Student: The surface this antibody Fv covers is mostly strands and neighbouring loops on a PilZ domain-containing protein from Pontibacillus.

The target is: MYYKRNEPFRYTFGTPISGVIQKAESEKEPHTYEAKILDLSQHGAKIEVVHTEKWDSDTPVLIQFTLLEEEFVANGIVKWHKLLGSTHLYGLDLETSEEWRKSLINTLKQVARNNL

The starting binder is: VH: EVQLVESGPALVKPTQTLTLTCSFSGFSLSDSMDAISWIRQPPGKALEWLALILVYKKYSYITYSSSLKTRLTISKDTSKSQVVLTMTNMDPVDTATYYCARNRLSSGRSGYGIDLWGRGTLVTVSS VL: QPVLTQPPSASGTPGQRVTISCSGSSSIFSKYGVSWYQQVPGTAPKLLIYGSTKRASGVPDRFSGSKSATSASLAISGLQSEDEADYYCAAGTVSGFLAVVFGGGTKLTVL

A model of the two together, with the target as the first chain:
Amino acid sequence: MYYKRNEPFRYTFGTPISGVIQKAESEKEPHTYEAKILDLSQHGAKIEVVHTEKWDSDTPVLIQFTLLEEEFVANGIVKWHKLLGSTHLYGLDLETSEEWRKSLINTLKQVARNNL
Amino acid sequence: EVQLVESGPALVKPTQTLTLTCSFSGFSLSDSMDAISWIRQPPGKALEWLALILVYKKYSYITYSSSLKTRLTISKDTSKSQVVLTMTNMDPVDTATYYCARNRLSSGRSGYGIDLWGRGTLVTVSS
Amino acid sequence: QPVLTQPPSASGTPGQRVTISCSGSSSIFSKYGVSWYQQVPGTAPKLLIYGSTKRASGVPDRFSGSKSATSASLAISGLQSEDEADYYCAAGTVSGFLAVVFGGGTKLTVL
Repeated sequence: MYYKRNEPFRYTFGTPISGVIQKAESEKEPHTYEAKILDLSQHGAKIEVVHTEKWDSDTPVLIQFTLLEEEFVANGIVKWHKLLGSTHLYGLDLETSEEWRKSLINTLKQVARNNL
Repeated sequence: EVQLVESGPALVKPTQTLTLTCSFSGFSLSDSMDAISWIRQPPGKALEWLALILVYKKYSYITYSSSLKTRLTISKDTSKSQVVLTMTNMDPVDTATYYCARNRLSSGRSGYGIDLWGRGTLVTVSS
Repeated sequence: QPVLTQPPSASGTPGQRVTISCSGSSSIFSKYGVSWYQQVPGTAPKLLIYGSTKRASGVPDRFSGSKSATSASLAISGLQSEDEADYYCAAGTVSGFLAVVFGGGTKLTVL
């Protein structure tokens, strides 16, 4: 383990990863936002979104991003929010499968080895 | 075992609303990254994706084709393991085979893979 | 709005290598994997390739996929008569989360 032993590790990107996020909606198509992913772990993400609304805690979301040509999609919920100027910062809890988590960790290990 | 079956009318008159049901078995939508899509194909023509529903707990994530979204509604009936598509104001150009299919969104090397297809149901729109 | 463009037809003789292209925007191909489907006339489509390069279960290794910034390719090596079918690419789009768009399809004829 290149980051932390015996702990779920959280990887902080030097340059944020671009992704997309949307809020769950009943009976209508939700709006899709561009997100900047600041850090990731097996069960969480910290993201920035520029949008006109504010998502409160427990807002259900769906996030998608690509890392080293690997595509990741996860359900999640907003755990906390901060407003930084015009940018919304969200902490997300992600609901992920074991296979998704293994792929993420393997991909993040490659990111760390390739540290560009 | 894992199966999708489309049902609905074979014939619809212009202006009527089409209702199609996808009955699925062998998997659950509520706790998976699997979703149900509807795709259609006019005779001799290309595939056209219509809509997708992903169910997570009490929430749904729904997306419609941008060109048809004002005519489409997708919903779930969790008690019957069914997904329902309605399409309003049918026209003869909407004559097509309609498929329900499973989108596989899980695992770290996934793209949008539609890995399980129903046999399709032909809907003819004619006066 | 997003369009995936495929040639309407392709052909080859048994044993040849054939490629089928799928052109799209960099905003799609930088964010989304490409999938490929085979459809024998009168049947439902069958997934061949997902994630741009991964073969679905049971698909022979003579089928392969690749992707660049604005295009994707399906390659079929060792062409066989049973490969005669329609082939579709598909990808996600920025117009909606999990939205899918199909290419126009390519009819492959084995001569």

Numbering is sequential along each chain. H: and L: mark the heavy and light chains, and target residues have no prefix.

Tutor: Every structure and outcome here is computed, with nothing measured in a lab.

Student: H:K57 forms a salt bridge with E95, and L:L98 rests against L62. Is binding gained or reduced with H:K57E+L:L98Y?

Tutor: Reduced, in the prediction, and no reliable pose emerges. Glutamate may repel E95, but the bulkier tyrosine could also contribute.

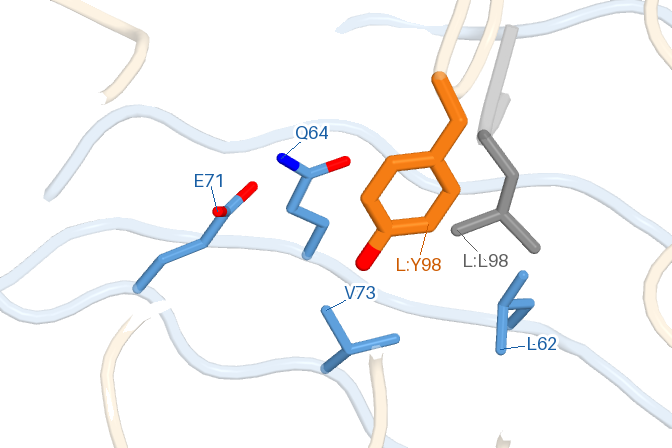
L:L98Y near L62 and Q64, with the old side chain gray, the new one orange and target residues blue. These views use one predicted model apiece and draw its polar contacts as dashes; the text goes by what most predictions agree on, which may be fewer bonds.

Student: H:L105 grazes V73, and L:K31 has a backbone hydrogen bond to T66. Would H:L105G+L:K31S bind less well than the parent sequence?

Tutor: Yes, predicted binding is weaker. The new contacts are uncertain, though glycine might loosen CDR-H3.

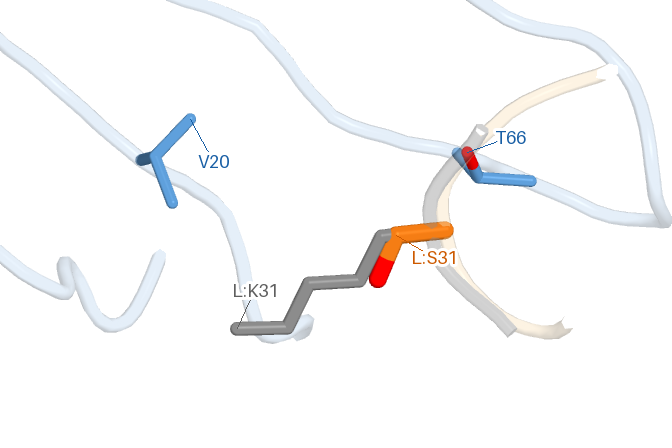
L:K31S laid onto the parent's pose, beside V20 and T66.

Student: H:Y61 lies against A24, V61 and L62, while H:Y112 hydrogen-bonds to Q64. Is H:Y61V+H:Y112R favourable?

Tutor: It is predicted to be neutral. Valine touches Q22 and L62, arginine forms a salt bridge with E71, and L:Y32 loses Q64. The new charge pair may offset the lost contacts.

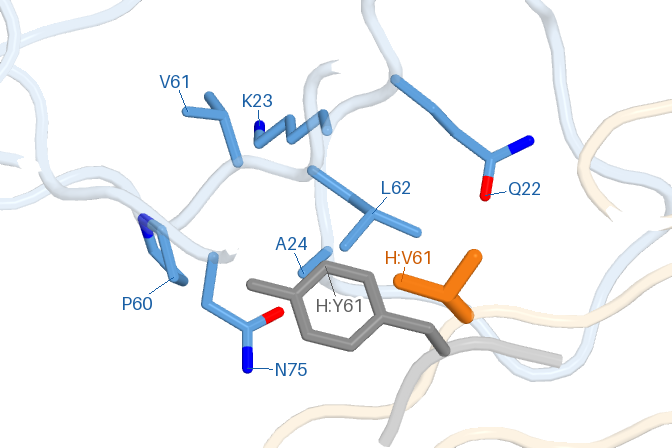
H:Y61V among Q22, A24, V61 and L62.

Student: H:Y56 contacts N75 and E95, hydrogen-bonding to the latter, and H:G108 skims W100 and S103. Does H:Y56S+H:G108R gain or lose binding?

Tutor: It loses a great deal of predicted binding, with no dependable pose. Serine is probably too short to replace tyrosine, and arginine may crowd the loop.

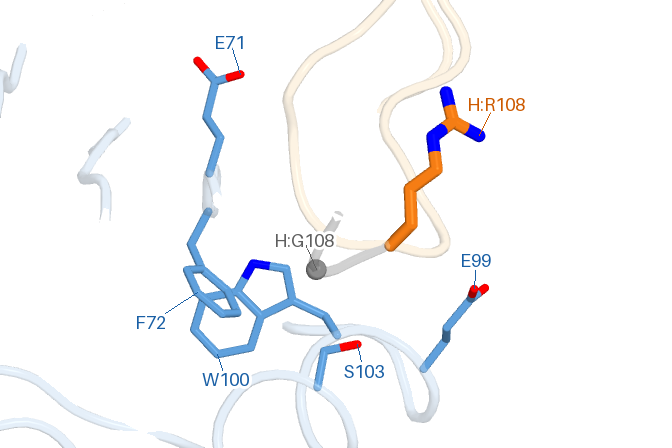
H:G108R laid onto the parent's pose, near F72, W100 and S103.

Student: H:G108S+H:D115E changes that same glycine and an aspartate with no steady target contact. Would this mutant bind less well?

Tutor: No, about as well, as modelled. Serine brushes E71 and F72, and H:E115 makes no lasting contact. A small side chain seems tolerable at H:108.

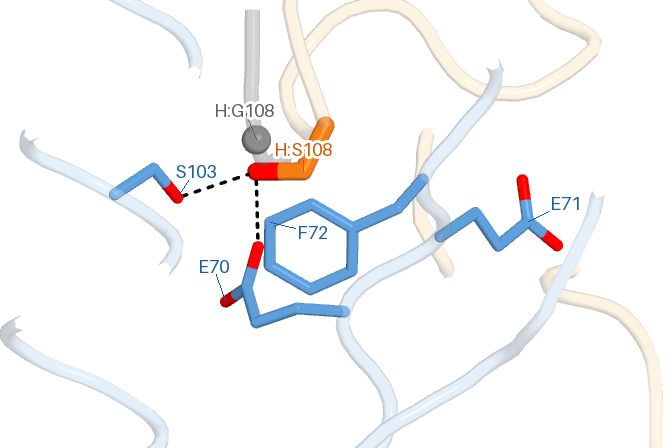
H:G108S beside E71 and F72.

Student: H:Y59 sits on A24 and P60, and H:S110 just reaches E71. Is H:Y59W+H:S110R a favourable change?

Tutor: Neither favourable nor harmful, by the prediction. Tryptophan keeps both contacts, suggesting that either ring suits this nonpolar patch. Arginine adds a salt bridge to E70, but exposed charge pairs often barely repay the cost of shedding water.

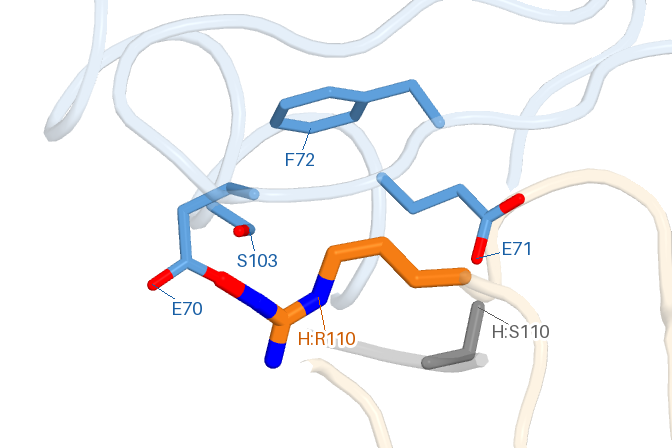
H:S110R beside E70 and E71.

Student: H:R109 and H:G111 both graze E71, and L:L98 meets L62. Is binding gained or reduced with H:R109Q+H:G111K+L:L98F?

Tutor: Predicted binding is reduced, and the pose is too uncertain to explain why. Both mutants with an aromatic L:98 fare worse, hinting at crowding, but neither isolates it.

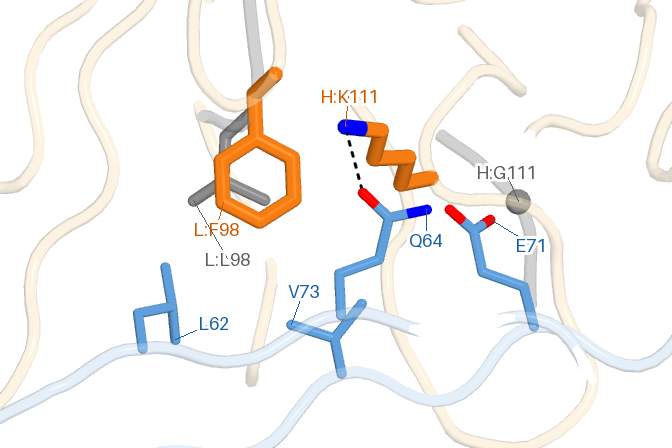
L:L98F and H:G111K with L62, Q64, E71 and V73.

Student: H:M33 leans on V73 and N75. Would H:M33I+H:G111R, which also replaces that glycine near E71, bind less well?

Tutor: No, expected binding is about the same. Isoleucine keeps only V73, and arginine hardly reaches E71. H:S107 gains contact with W100, while L:Y32 loses Q64 and L:F97 loses its backbone bond to T32. These shifts may cancel.

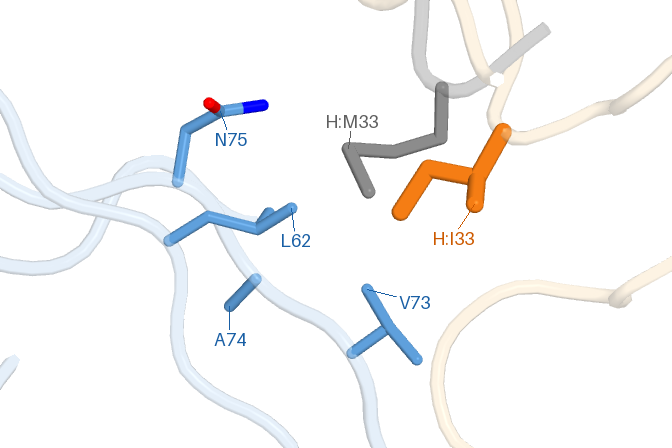
H:M33I beside V73 and N75.

Student: L:F97 spans V20, Q22, L62, I63 and Q64 besides bonding to T32, and H:Y56 holds N75 and E95. Is H:Y56P+L:F97W favourable?

Tutor: No, it is computed to be unfavourable, with no trustworthy placement. Proline lacks tyrosine's hydroxyl and restricts the backbone, and tryptophan may be too large. Either could be responsible.

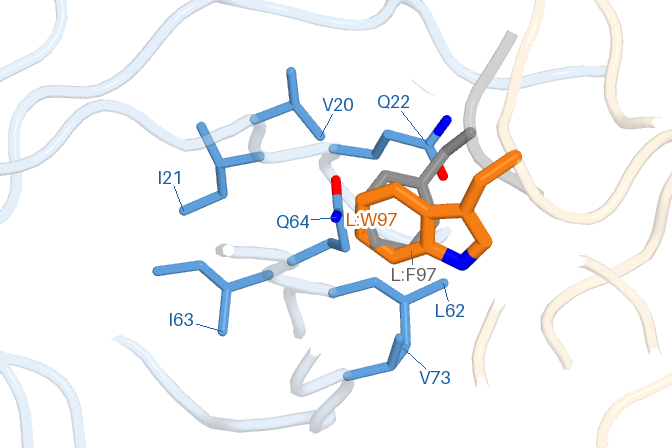
L:F97W among V20, Q22, L62 and Q64.

Student: H:Y56S+H:G108E again replaces the tyrosine at E95 and the glycine near W100. Is binding gained or reduced?

Tutor: Greatly reduced in the prediction, and the contacts are unresolved. Opposite charges at H:108 fare alike, so I suspect the shared tyrosine loss, though any long side chain at H:108 might also clash.

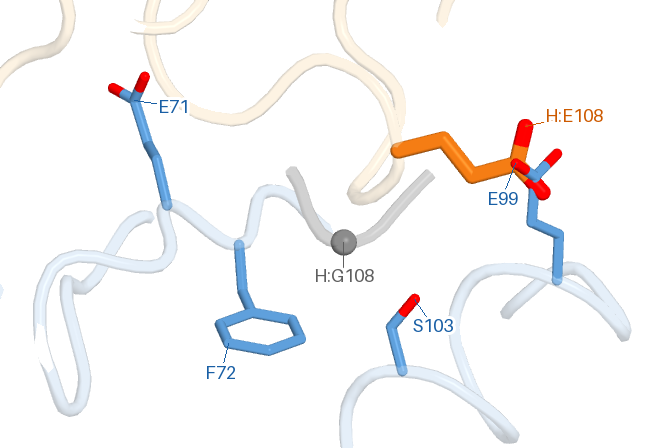
H:G108E laid onto the parent's pose, near E71, F72 and E99.

Student: So the parent sequence is still the starting one. L:Y32 lies against Q64, and L:T93 has no stable contact. Would L:Y32K+L:T93D bind less well?

Tutor: No, it is predicted to bind better, and it becomes the parent sequence. Lysine lightly touches Q64 and E71, and aspartate has no steady partner on the target. H:R109 gains a hydrogen bond to S103, while L:F97 loses its bond to T32. Lysine may suit the acidic surroundings, but the credit belongs to the pair.

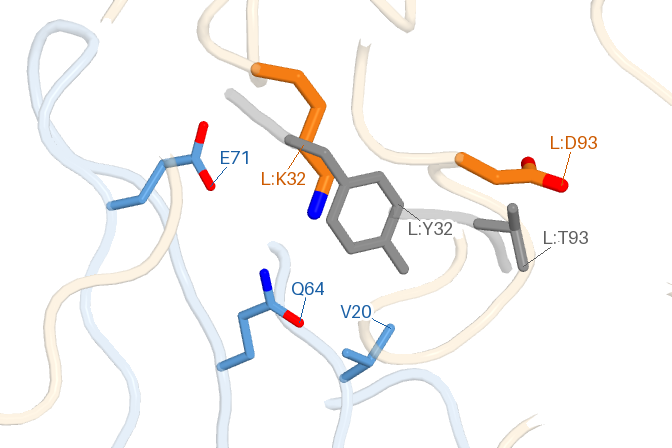
L:Y32K and L:T93D with V20, Q64 and E71.

Student: H:Y59 covers A24 and P60, and L:F97 still spans V20, Q22 and L62 through Q64. Is H:Y59K+L:F97L favourable?

Tutor: No, strongly unfavourable as modelled. The binder sits differently, with lysine forming a salt bridge to D56. Leucine makes a backbone hydrogen bond to Q22 and contacts A24, P30, P60, V61 and L62. Losing the H:59 ring may remove an anchor for the earlier pose.

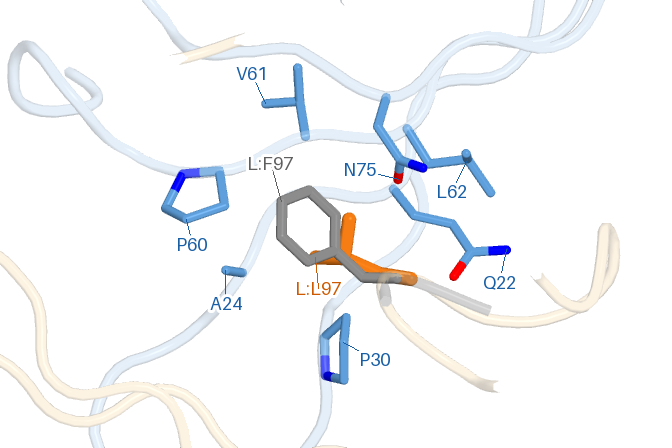
L:F97L near Q22, A24, P60 and L62, with the parent laid onto the mutant's pose.

Student: In the parent sequence, H:L54 touches L62 and H:S106 has no steady contact. The backbone of H:G108 hydrogen-bonds to W100 and to the backbone of V73. Does H:L54G+H:S106K+H:G108T gain or lose binding?

Tutor: It loses predicted binding. Neither H:G54 nor H:K106 holds the target, and threonine only grazes E99. Salt bridges appear from H:K69 to E29 and from L:K54 to E70, and L:K67 meets E69. These apparently cannot replace the lost packing and backbone bonds.

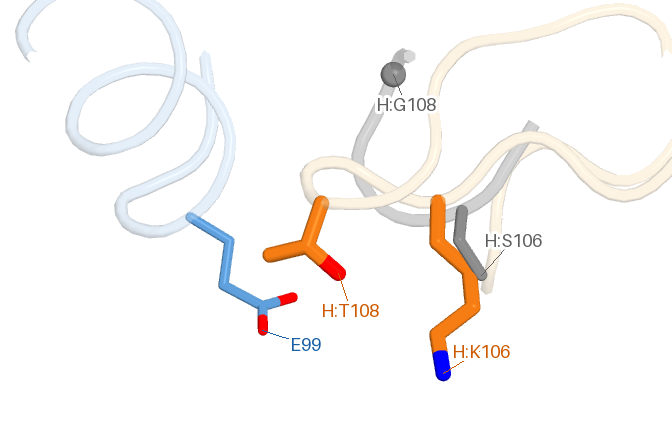
H:G108T and H:S106K with E99, the parent laid onto the mutant's pose.

Student: H:S32 has no lasting contact, and H:S107 skims S97, E99 and W100. Would H:S32D+H:S107G bind less well?

Tutor: No, computed binding is better, and both mutations join the parent sequence. Their own contacts are unchanged and don't explain it. Elsewhere, H:Y61 gains a hydrogen bond to N75, H:I62 meets P30, and L:F97 trades Q22 for V73. Perhaps glycine's flexibility lets the binder settle.

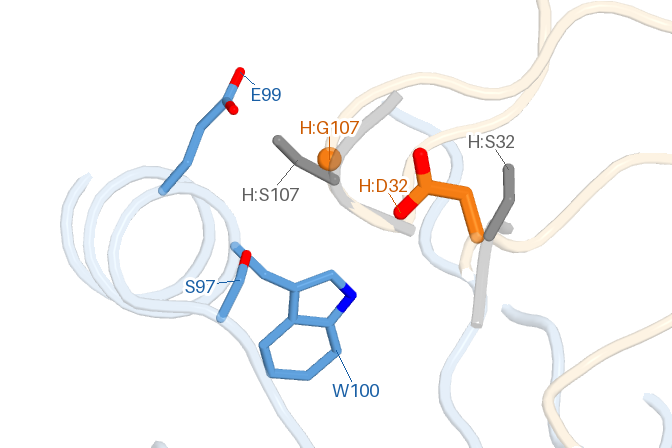
H:S107G and H:S32D with S97, E99 and W100.

Student: H:S110 now hydrogen-bonds to Q64 and E71 and pairs with the E71 backbone. L:K31 has its backbone bond to T66, and L:F97 covers V20, L62, Q64 and V73. Is H:S110T+L:K31S+L:F97L favourable?

Tutor: Yes, the prediction is favourable, and all three are kept. Threonine rests on E71, serine preserves the T66 bond, and leucine fits against V20, Q22 and L62. H:Y112 gains a hydrogen bond to Q64 and contact with E71, while H:Y56 loses its packing against E95. The gain may come from a better fit around Q64 and E71. Both light-chain mutations also occur in poorer mutants, which casts suspicion on their partners there, H:L105G and H:Y59K, although the backgrounds differ.

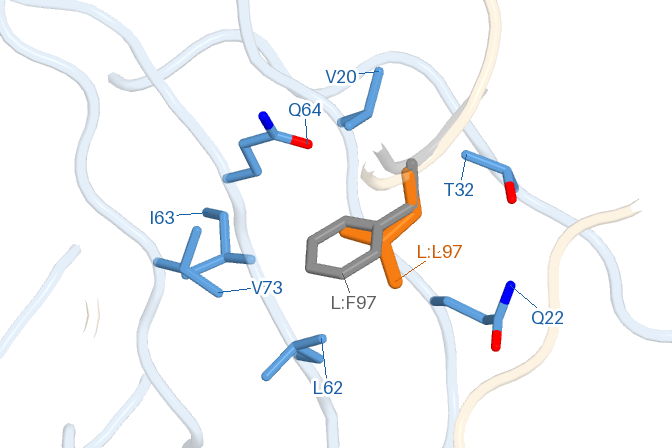
L:F97L among V20, Q22, L62 and Q64.

Student: Which design is best overall?

Tutor: The one carrying H:S32D+H:S107G+H:S110T+L:K31S+L:Y32K+L:T93D+L:F97L. It is predicted to bind far better than the start, with a confidently modelled interface.

Its sequence is: VH: EVQLVESGPALVKPTQTLTLTCSFSGFSLSDDMDAISWIRQPPGKALEWLALILVYKKYSYITYSSSLKTRLTISKDTSKSQVVLTMTNMDPVDTATYYCARNRLSGGRTGYGIDLWGRGTLVTVSS VL: QPVLTQPPSASGTPGQRVTISCSGSSSIFSSKGVSWYQQVPGTAPKLLIYGSTKRASGVPDRFSGSKSATSASLAISGLQSEDEADYYCAAGDVSGLLAVVFGGGTKLTVL

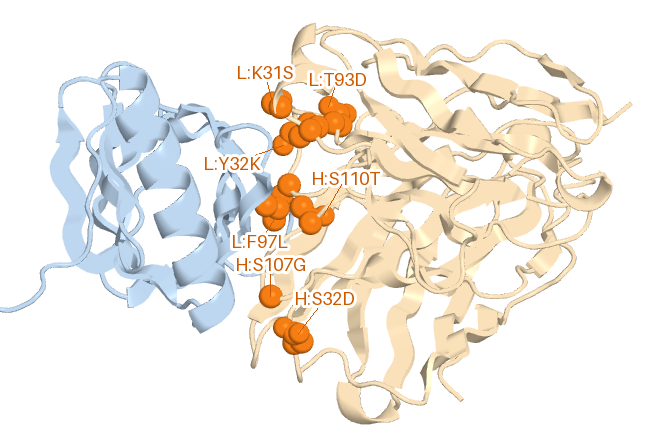
The final complex, with the target pale blue, the binder pale orange and side chains that differ from the start as orange spheres.

Student: What does this target want from a binder?

Tutor: The predictions favour nonpolar cover over its strands: H:M33 and H:L105 on V73, H:L54 on L62, and L:L97 on V20 and L62. In CDR-H2, they favour tyrosine at H:56 for N75 and E95, a positive H:57 beside E95, and an aromatic H:59 over A24 and P60. H:Y61 makes broad contacts, though valine is tolerated there alongside H:Y112R.

In CDR-H3, they favour a small H:108, with glycine pairing with the V73 backbone. H:R109 reaches E70 and S103, H:T110 and H:Y112 lie against E71, and H:Y112 and L:L98 hold Q64.

They lean against aromatics at L:98, tryptophan at L:97, long side chains at H:108, stripping the rings from H:56 or H:59, and cutting contacting leucines down to glycine, though each warning comes from combined mutations. No mutant that adds a salt bridge at a mutated position improves predicted binding, so the predictions favour preserving packing and backbone hydrogen bonds first.